Q: An arginine sits amid nonpolar side chains at this site on the Nucleotide modification associated domain-containing protein. What suits such a surface?

Target: MKTIKESSKYKKGDLYKGSKDKAIAYIEEHYPETAKEFQQIQFEQWHTFCKKQMDYGPSNISMGTSLVSEDEKRLSLVGLIVRINDKIQRLMNLIVKHNREAQNEPTIDAFKDLSVYGIIAQIVQNGKWGK

Starting minibinder: MRVRLELLEVLDSEETDNPYFLGKKRYHVHVEETGEDFYLDIAIVIYDGPNLIAVLLLMDEDGWILSPLMLPADIDDPEEAARRILEKFARRRQ

Structure prediction before any mutation:
Amino acid sequence: MKTIKESSKYKKGDLYKGSKDKAIAYIEEHYPETAKEFQQIQFEQWHTFCKKQMDYGPSNISMGTSLVSEDEKRLSLVGLIVRINDKIQRLMNLIVKHNREAQNEPTIDAFKDLSVYGIIAQIVQNGKWGK
Amino acid sequence: MRVRLELLEVLDSEETDNPYFLGKKRYHVHVEETGEDFYLDIAIVIYDGPNLIAVLLLMDEDGWILSPLMLPADIDDPEEAARRILEKFARRRQ
């Protein structure tokens, strides 16, 4: 029985089961390809996040790791916003302003980064980064 | 530490869609001693009212943030900026 070995990390019953939550069950029934793709993307982002953070540690965002004061949080969020703005500017230039194919990568990777940095920003705001 | 910088991209204020972002330069940075390669962005932004700051972002080859640093907006020596942020980044290696 070939399984994706990743599946051994997610035992039956560990997280939401589609049939137990009405909203999840509805999406899985009516939009099954969207549901599967959403979860695949989430898993890939989680895996990438773990690899990068294992390699780089929390100081990559925290500027000093504690993020206790509002000033420290604000500065880390400003750095994230600068990076996010760069991704948005690239998407504006490639998709909205121009019909250019500066392909290769960039638009899908920009969307991936935007979503991850949005999650990171929330972790910073909630005081949980590096803990 | 010895670094080599190559200017890859300039986004000046007339090209940005966000009036709080006044410009950005992106460099490729090569560290001679380790052979490592990075990207470094230096962005000038309006911060805390009318003030200007330089936001530096050291990034890996995939563009993942490795270290942020904030400096006064009047820096004009990107090699020194790169050394400062690389030294900050390296301190986590103890």

A: We can compare variants, though every structure and binding effect here is computed, not measured. Replaced residues are always the binder's, and the partners they touch are the target's.

Q: The first trial is L66->Q with S67->Q. On this strand, L66 lies against target Y56 and S67 grazes N60. What happens?

A: The modelled interaction gets weaker. No reliable pose emerges, so new contacts are unknown; two polar amides may suit this stretch poorly.

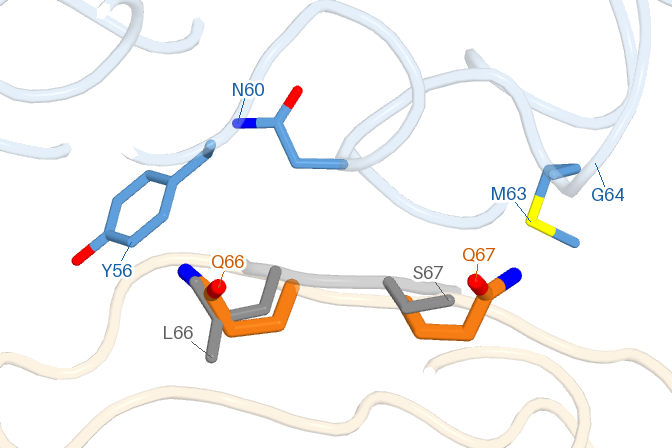
L66->Q and S67->Q near target Y56 and N60, with old side chains gray, new ones orange and target residues blue. The close-ups each come from a single predicted structure, whose polar contacts are dashed; the description keeps to bonds found in a majority of the models.

Q: What about D17->S with I65->R? Loop residue D17 bonds to target Q89 and K97, while I65 rests against R83 and Y117.

A: The pair is predicted to be damaging. Its placement is uncertain, but arginine could bring repulsion beside target R83.

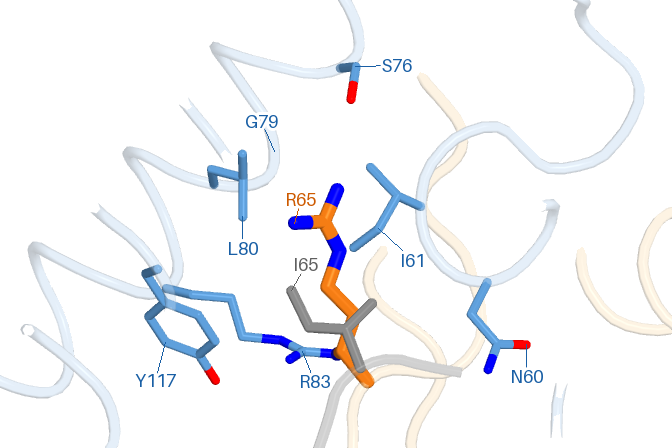
I65->R among target N60, R83 and Y117.

Q: And Y47->N with L66->A? These strand residues cover target R74, L75 and V78, and Y56, respectively.

A: The modelled interaction weakens, leaving no dependable pose. Shrinking both side chains probably sacrifices nonpolar contact.

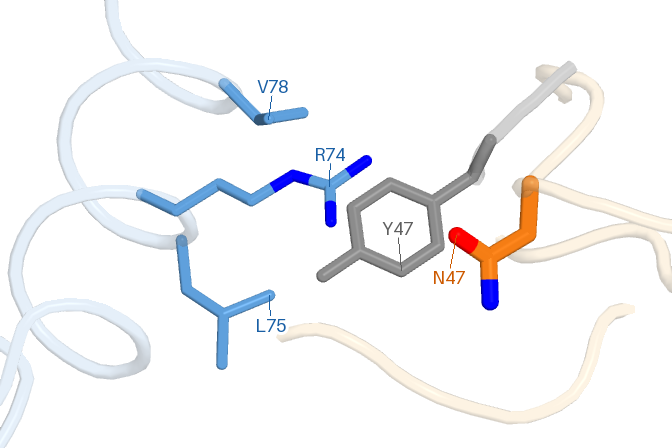
Y47->N, overlaid on the earlier pose, beside target R74, L75 and V78.

Q: Next come two loop replacements, D48->Y and W64->D. D48 pairs with target R74; W64 contacts F49, K52, Y56 and V116 and hydrogen-bonds to Q53.

A: They are predicted to be damaging. The geometry is unresolved, though losing a salt bridge and a broad aromatic ring is a plausible cause.

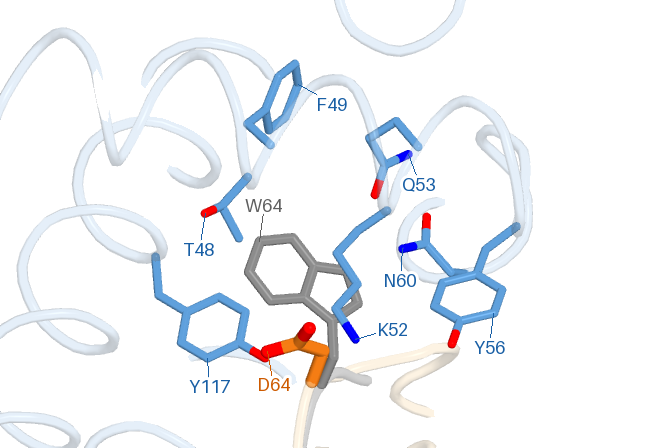
W64->D, overlaid on the earlier pose, near target F49, K52 and Y56.

Q: How about D17->G with P68->M? D17 has its links to target Q89 and K97, and strand residue P68 touches M63.

A: The modelled interaction gets much stronger, and both replacements carry forward. G17 only brushes Q89, but M68 reaches target I61, M63, S76 and G79. Flexible methionine probably fills space that proline leaves empty, although its contribution is not isolated.

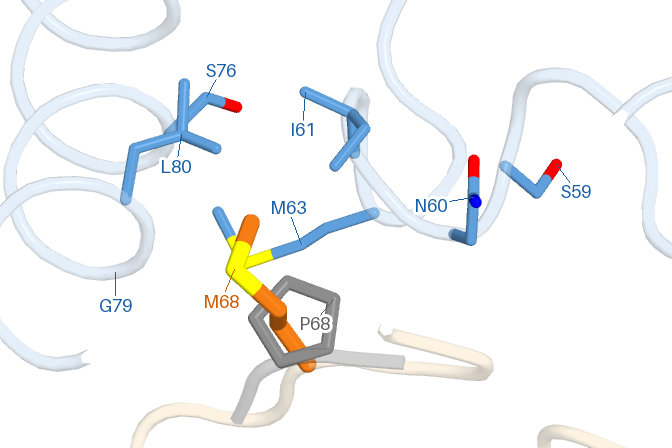
P68->M among target I61, M63, S76 and G79.

Q: From there, what of E9->F with I65->S? E9 has no lasting contact; I65 nestles among target N60, I61, R83 and Y117.

A: This is predicted to be very damaging. F9 stays unengaged, and S65 merely hydrogen-bonds to the backbone of N60, suggesting that lost hydrophobic packing is costly.

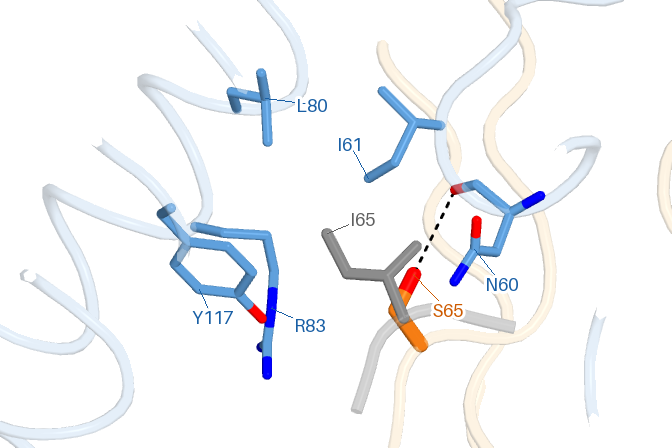
I65->S near target N60, I61, R83 and Y117.

Q: Consider Y47->F, L57->F and S67->Y, all on strands. Y47 covers target R74, L75 and V78; L57 meets G79, V82 and R83; S67 grazes N60.

A: Together they are predicted to be advantageous, giving the best design so far. Both phenylalanines keep the existing partners, while Y67 lies against target S59 and M63 and hydrogen-bonds to the backbone of G64. That added surface may explain the gain, but the three effects are entangled.

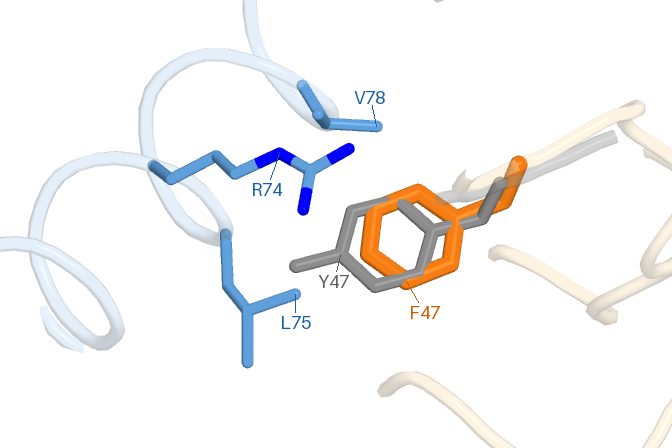
Y47->F beside target R74, L75 and V78.

Q: What follows from V55->M, G63->R and L66->F? V55 skims target G79, the G63 backbone bonds to R83, and L66 touches Y56.

A: A much weaker modelled interaction. M55 meets target V82, R63 pairs with E105 but approaches positive K87, and F66 moves onto L80, R83 and Y117. The pose shifts, perhaps from the combined bulk.

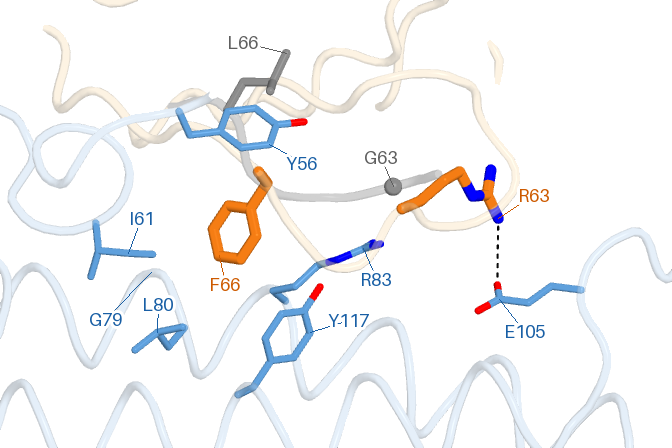
G63->R and L66->F near target Y56, R83, E105 and Y117.

Q: And F57->L with L66->A? F57 sits on target G79, V82 and R83, and L66 on Y56.

A: The modelled interaction strengthens, and both are kept. The smaller residues retain those partners, while binder V55, M59 and W64 gain contacts, possibly through closer seating. Since alanine is acceptable here, suspicion in the earlier pairing falls on Y47->N.

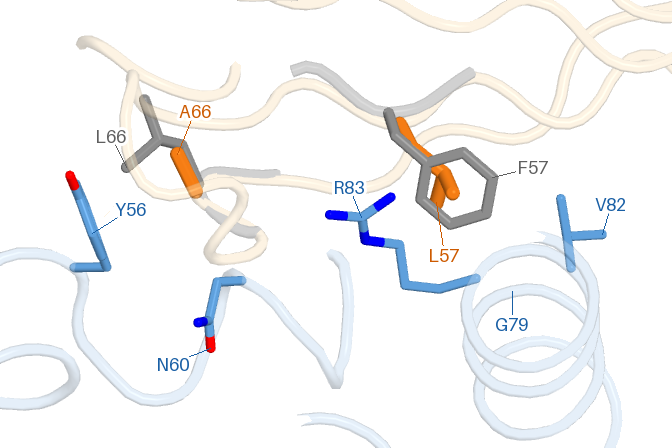
F57->L and L66->A near target Y56, V82 and R83.

Q: What about Y67->A with R92->Q? Y67 covers target S59, N60 and M63; loop residue R92 bonds to the backbone of D55 and Y56.

A: These are predicted to be damaging. A67 hardly reaches N60, and Q92 just rests on S59. Both positions likely lose useful reach.

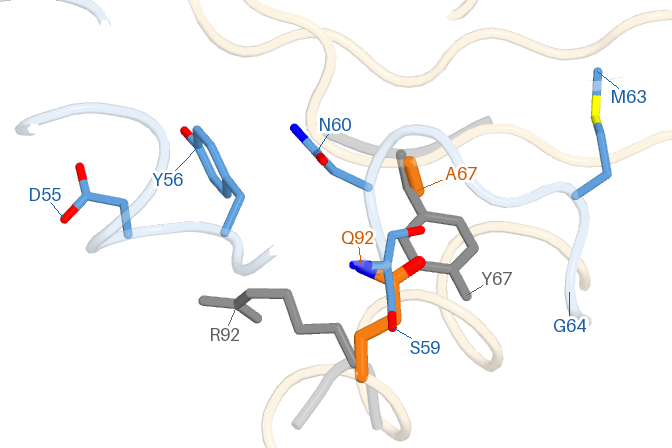
R92->Q and Y67->A near target D55, Y56, S59 and M63.

Q: Take M68->F with L69->D. M68 occupies the target's I61, M63, S76 and G79 pocket, while L69 skims M63.

A: The modelled interaction gets weaker. F68 exchanges S76 for L80, and D69 remains peripheral. A rigid ring or an unpartnered charge could be responsible; the contacts do not settle it.

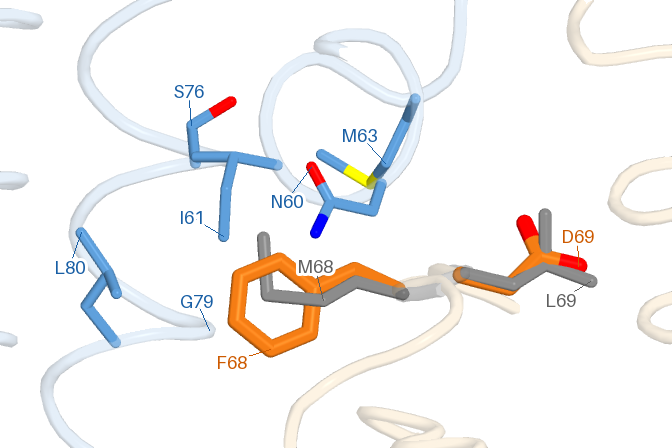
M68->F and L69->D near target I61, M63, S76 and L80.

Q: How does D41->Y with R92->Q fare? Strand residue D41 lies near the similarly charged target D86, and R92 holds D55 and Y56.

A: The combination is predicted to be damaging. Y41 contacts D86, but binder R26 loses its salt bridge there, and Q92 engages only S59. Those lost polar links may outweigh any relief from repulsion.

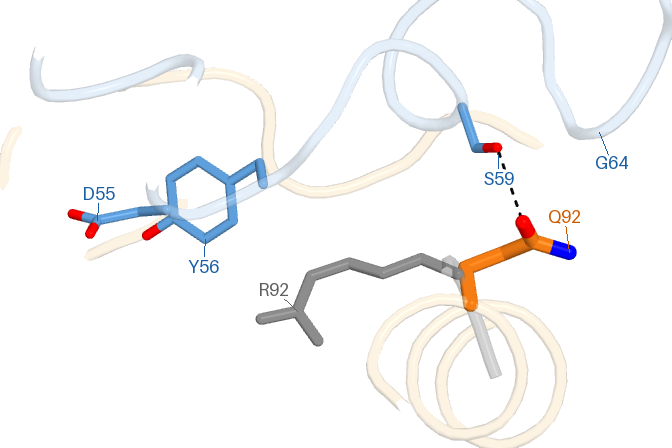
R92->Q beside target D55, Y56 and S59.

Q: Now F47->Y, W64->V and L69->W? F47 covers target R74, L75 and V78, W64 sits among F49, K52, Y56 and V116, and L69 skims M63.

A: The modelled interaction becomes far weaker. Y47 keeps its partners, whereas V64 and W69 make no lasting contact. Removing the tryptophan at 64 is the likeliest cause, though it is not the only change.

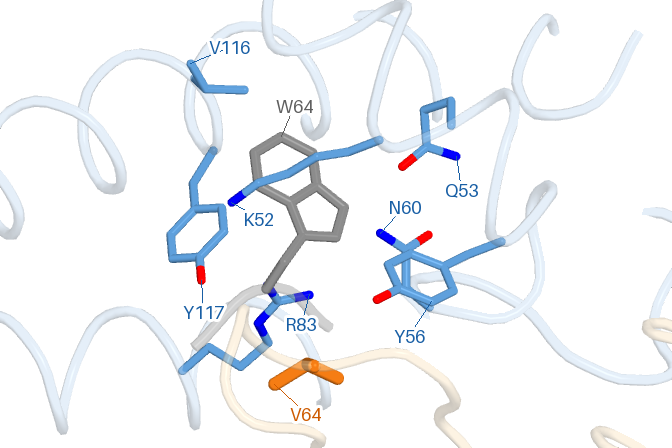
W64->V near target K52, Q53, Y56 and V116.

Q: What of F21->T with Y67->L? Loop residue F21 leans on target I81, V82 and N85, and Y67 on S59, N60 and M63.

A: This trial is predicted to be damaging. T21 disengages and L67 only brushes N60, so neither seems able to cover the surface its predecessor does.

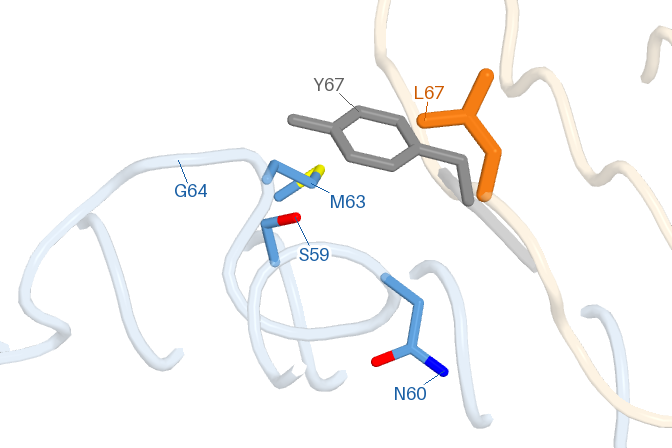
Y67->L beside target S59, N60 and M63.

Q: And D60->E with M70->I? Loop residue D60 bonds to target K52 and Y56; strand residue M70 touches M63 and L75.

A: The result is a weaker modelled interaction. E60 keeps Y56 but loses the K52 salt bridge, and I70 loses L75. Length and shape appear to matter even with similar chemistry.

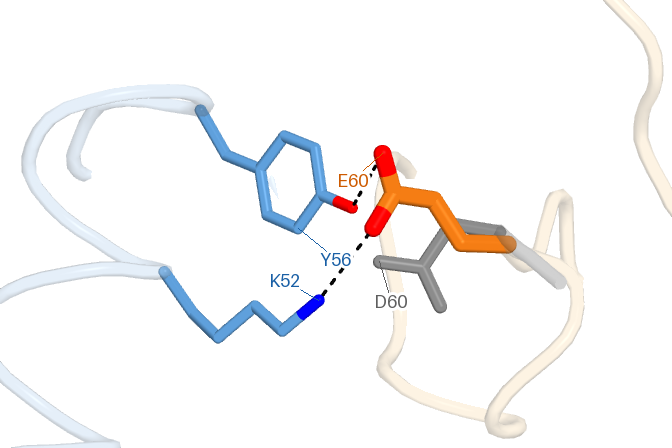
D60->E beside target K52 and Y56.

Q: How about F21->I with G63->Q? F21 contacts target I81, V82 and N85, and the G63 backbone bonds to R83.

A: They are predicted to be tolerated, with little change, so the best design so far stands. I21 loses I81, while Q63 adds hydrogen bonds to R83 and Y117. The effects may cancel, or both may be small.

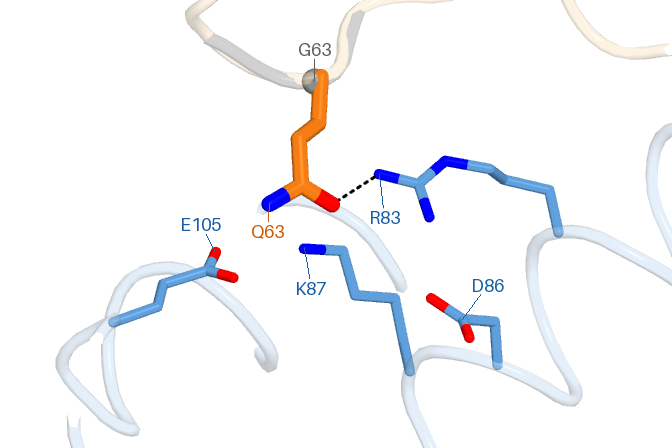
G63->Q near target R83, D86 and K87.

Q: What happens with A43->M and M68->W? Strand residue A43 grazes target V82, and M68 fills its pocket while pairing backbones with N60.

A: The modelled interaction gets much weaker. M43 meets V82 and W68 reaches L75 and V78, but the N60 backbone bond disappears. Despite the extra contacts, these larger residues probably disturb the fit.

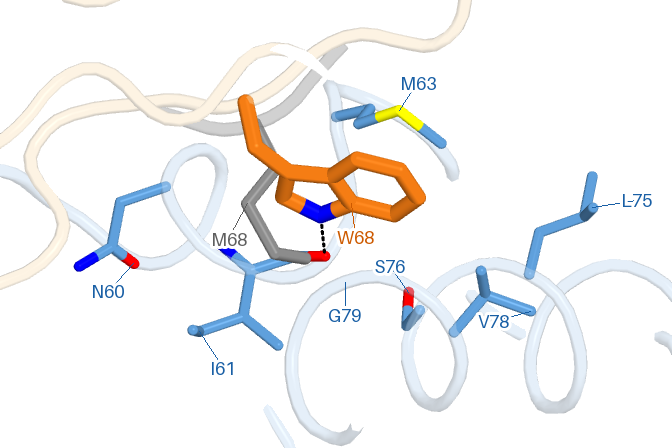
M68->W among target N60, I61, L75 and V78.

Q: Which design comes out best overall?

A: The one carrying D17->G, Y47->F, L66->A, S67->Y and P68->M, with leucine back at 57. Its modelled interaction is much stronger than the starting design's, and its interface is confidently predicted.

Final design: MRVRLELLEVLDSEETGNPYFLGKKRYHVHVEETGEDFYLDIAIVIFDGPNLIAVLLLMDEDGWIAYMLMLPADIDDPEEAARRILEKFARRRQ

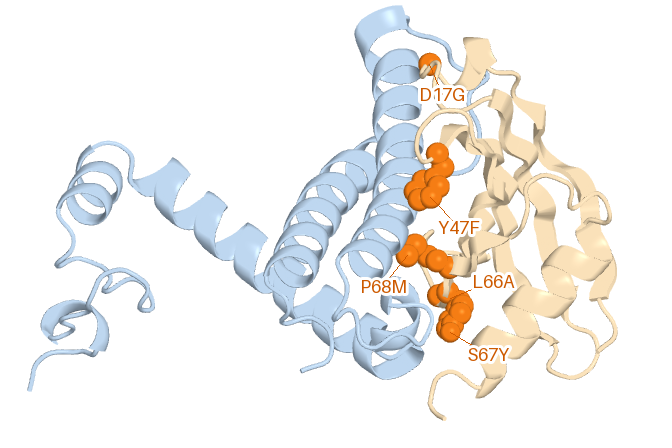
The final complex, with the target pale blue, the binder pale orange and side chains differing from the start as orange spheres.

Q: So what does this target want from a binder?

A: The predictions favor a fitted hydrophobic core: binder W64 against target F49 and Y56, I65 against R83 and Y117, and flexible M68 between I61 and G79. Around it, they favor aromatic rings at binder 47 and 67, a sizeable nonpolar residue at 21, methionine at 70, and L57 together with small A66. Binder D60, R26 and R92 supply polar links to target K52, D86 and the D55 backbone, respectively.

Because the replacements come in groups, these preferences are inferences. They argue against shrinking binder 64, putting polar side chains at 65, and crowding 66 or 68 with rings.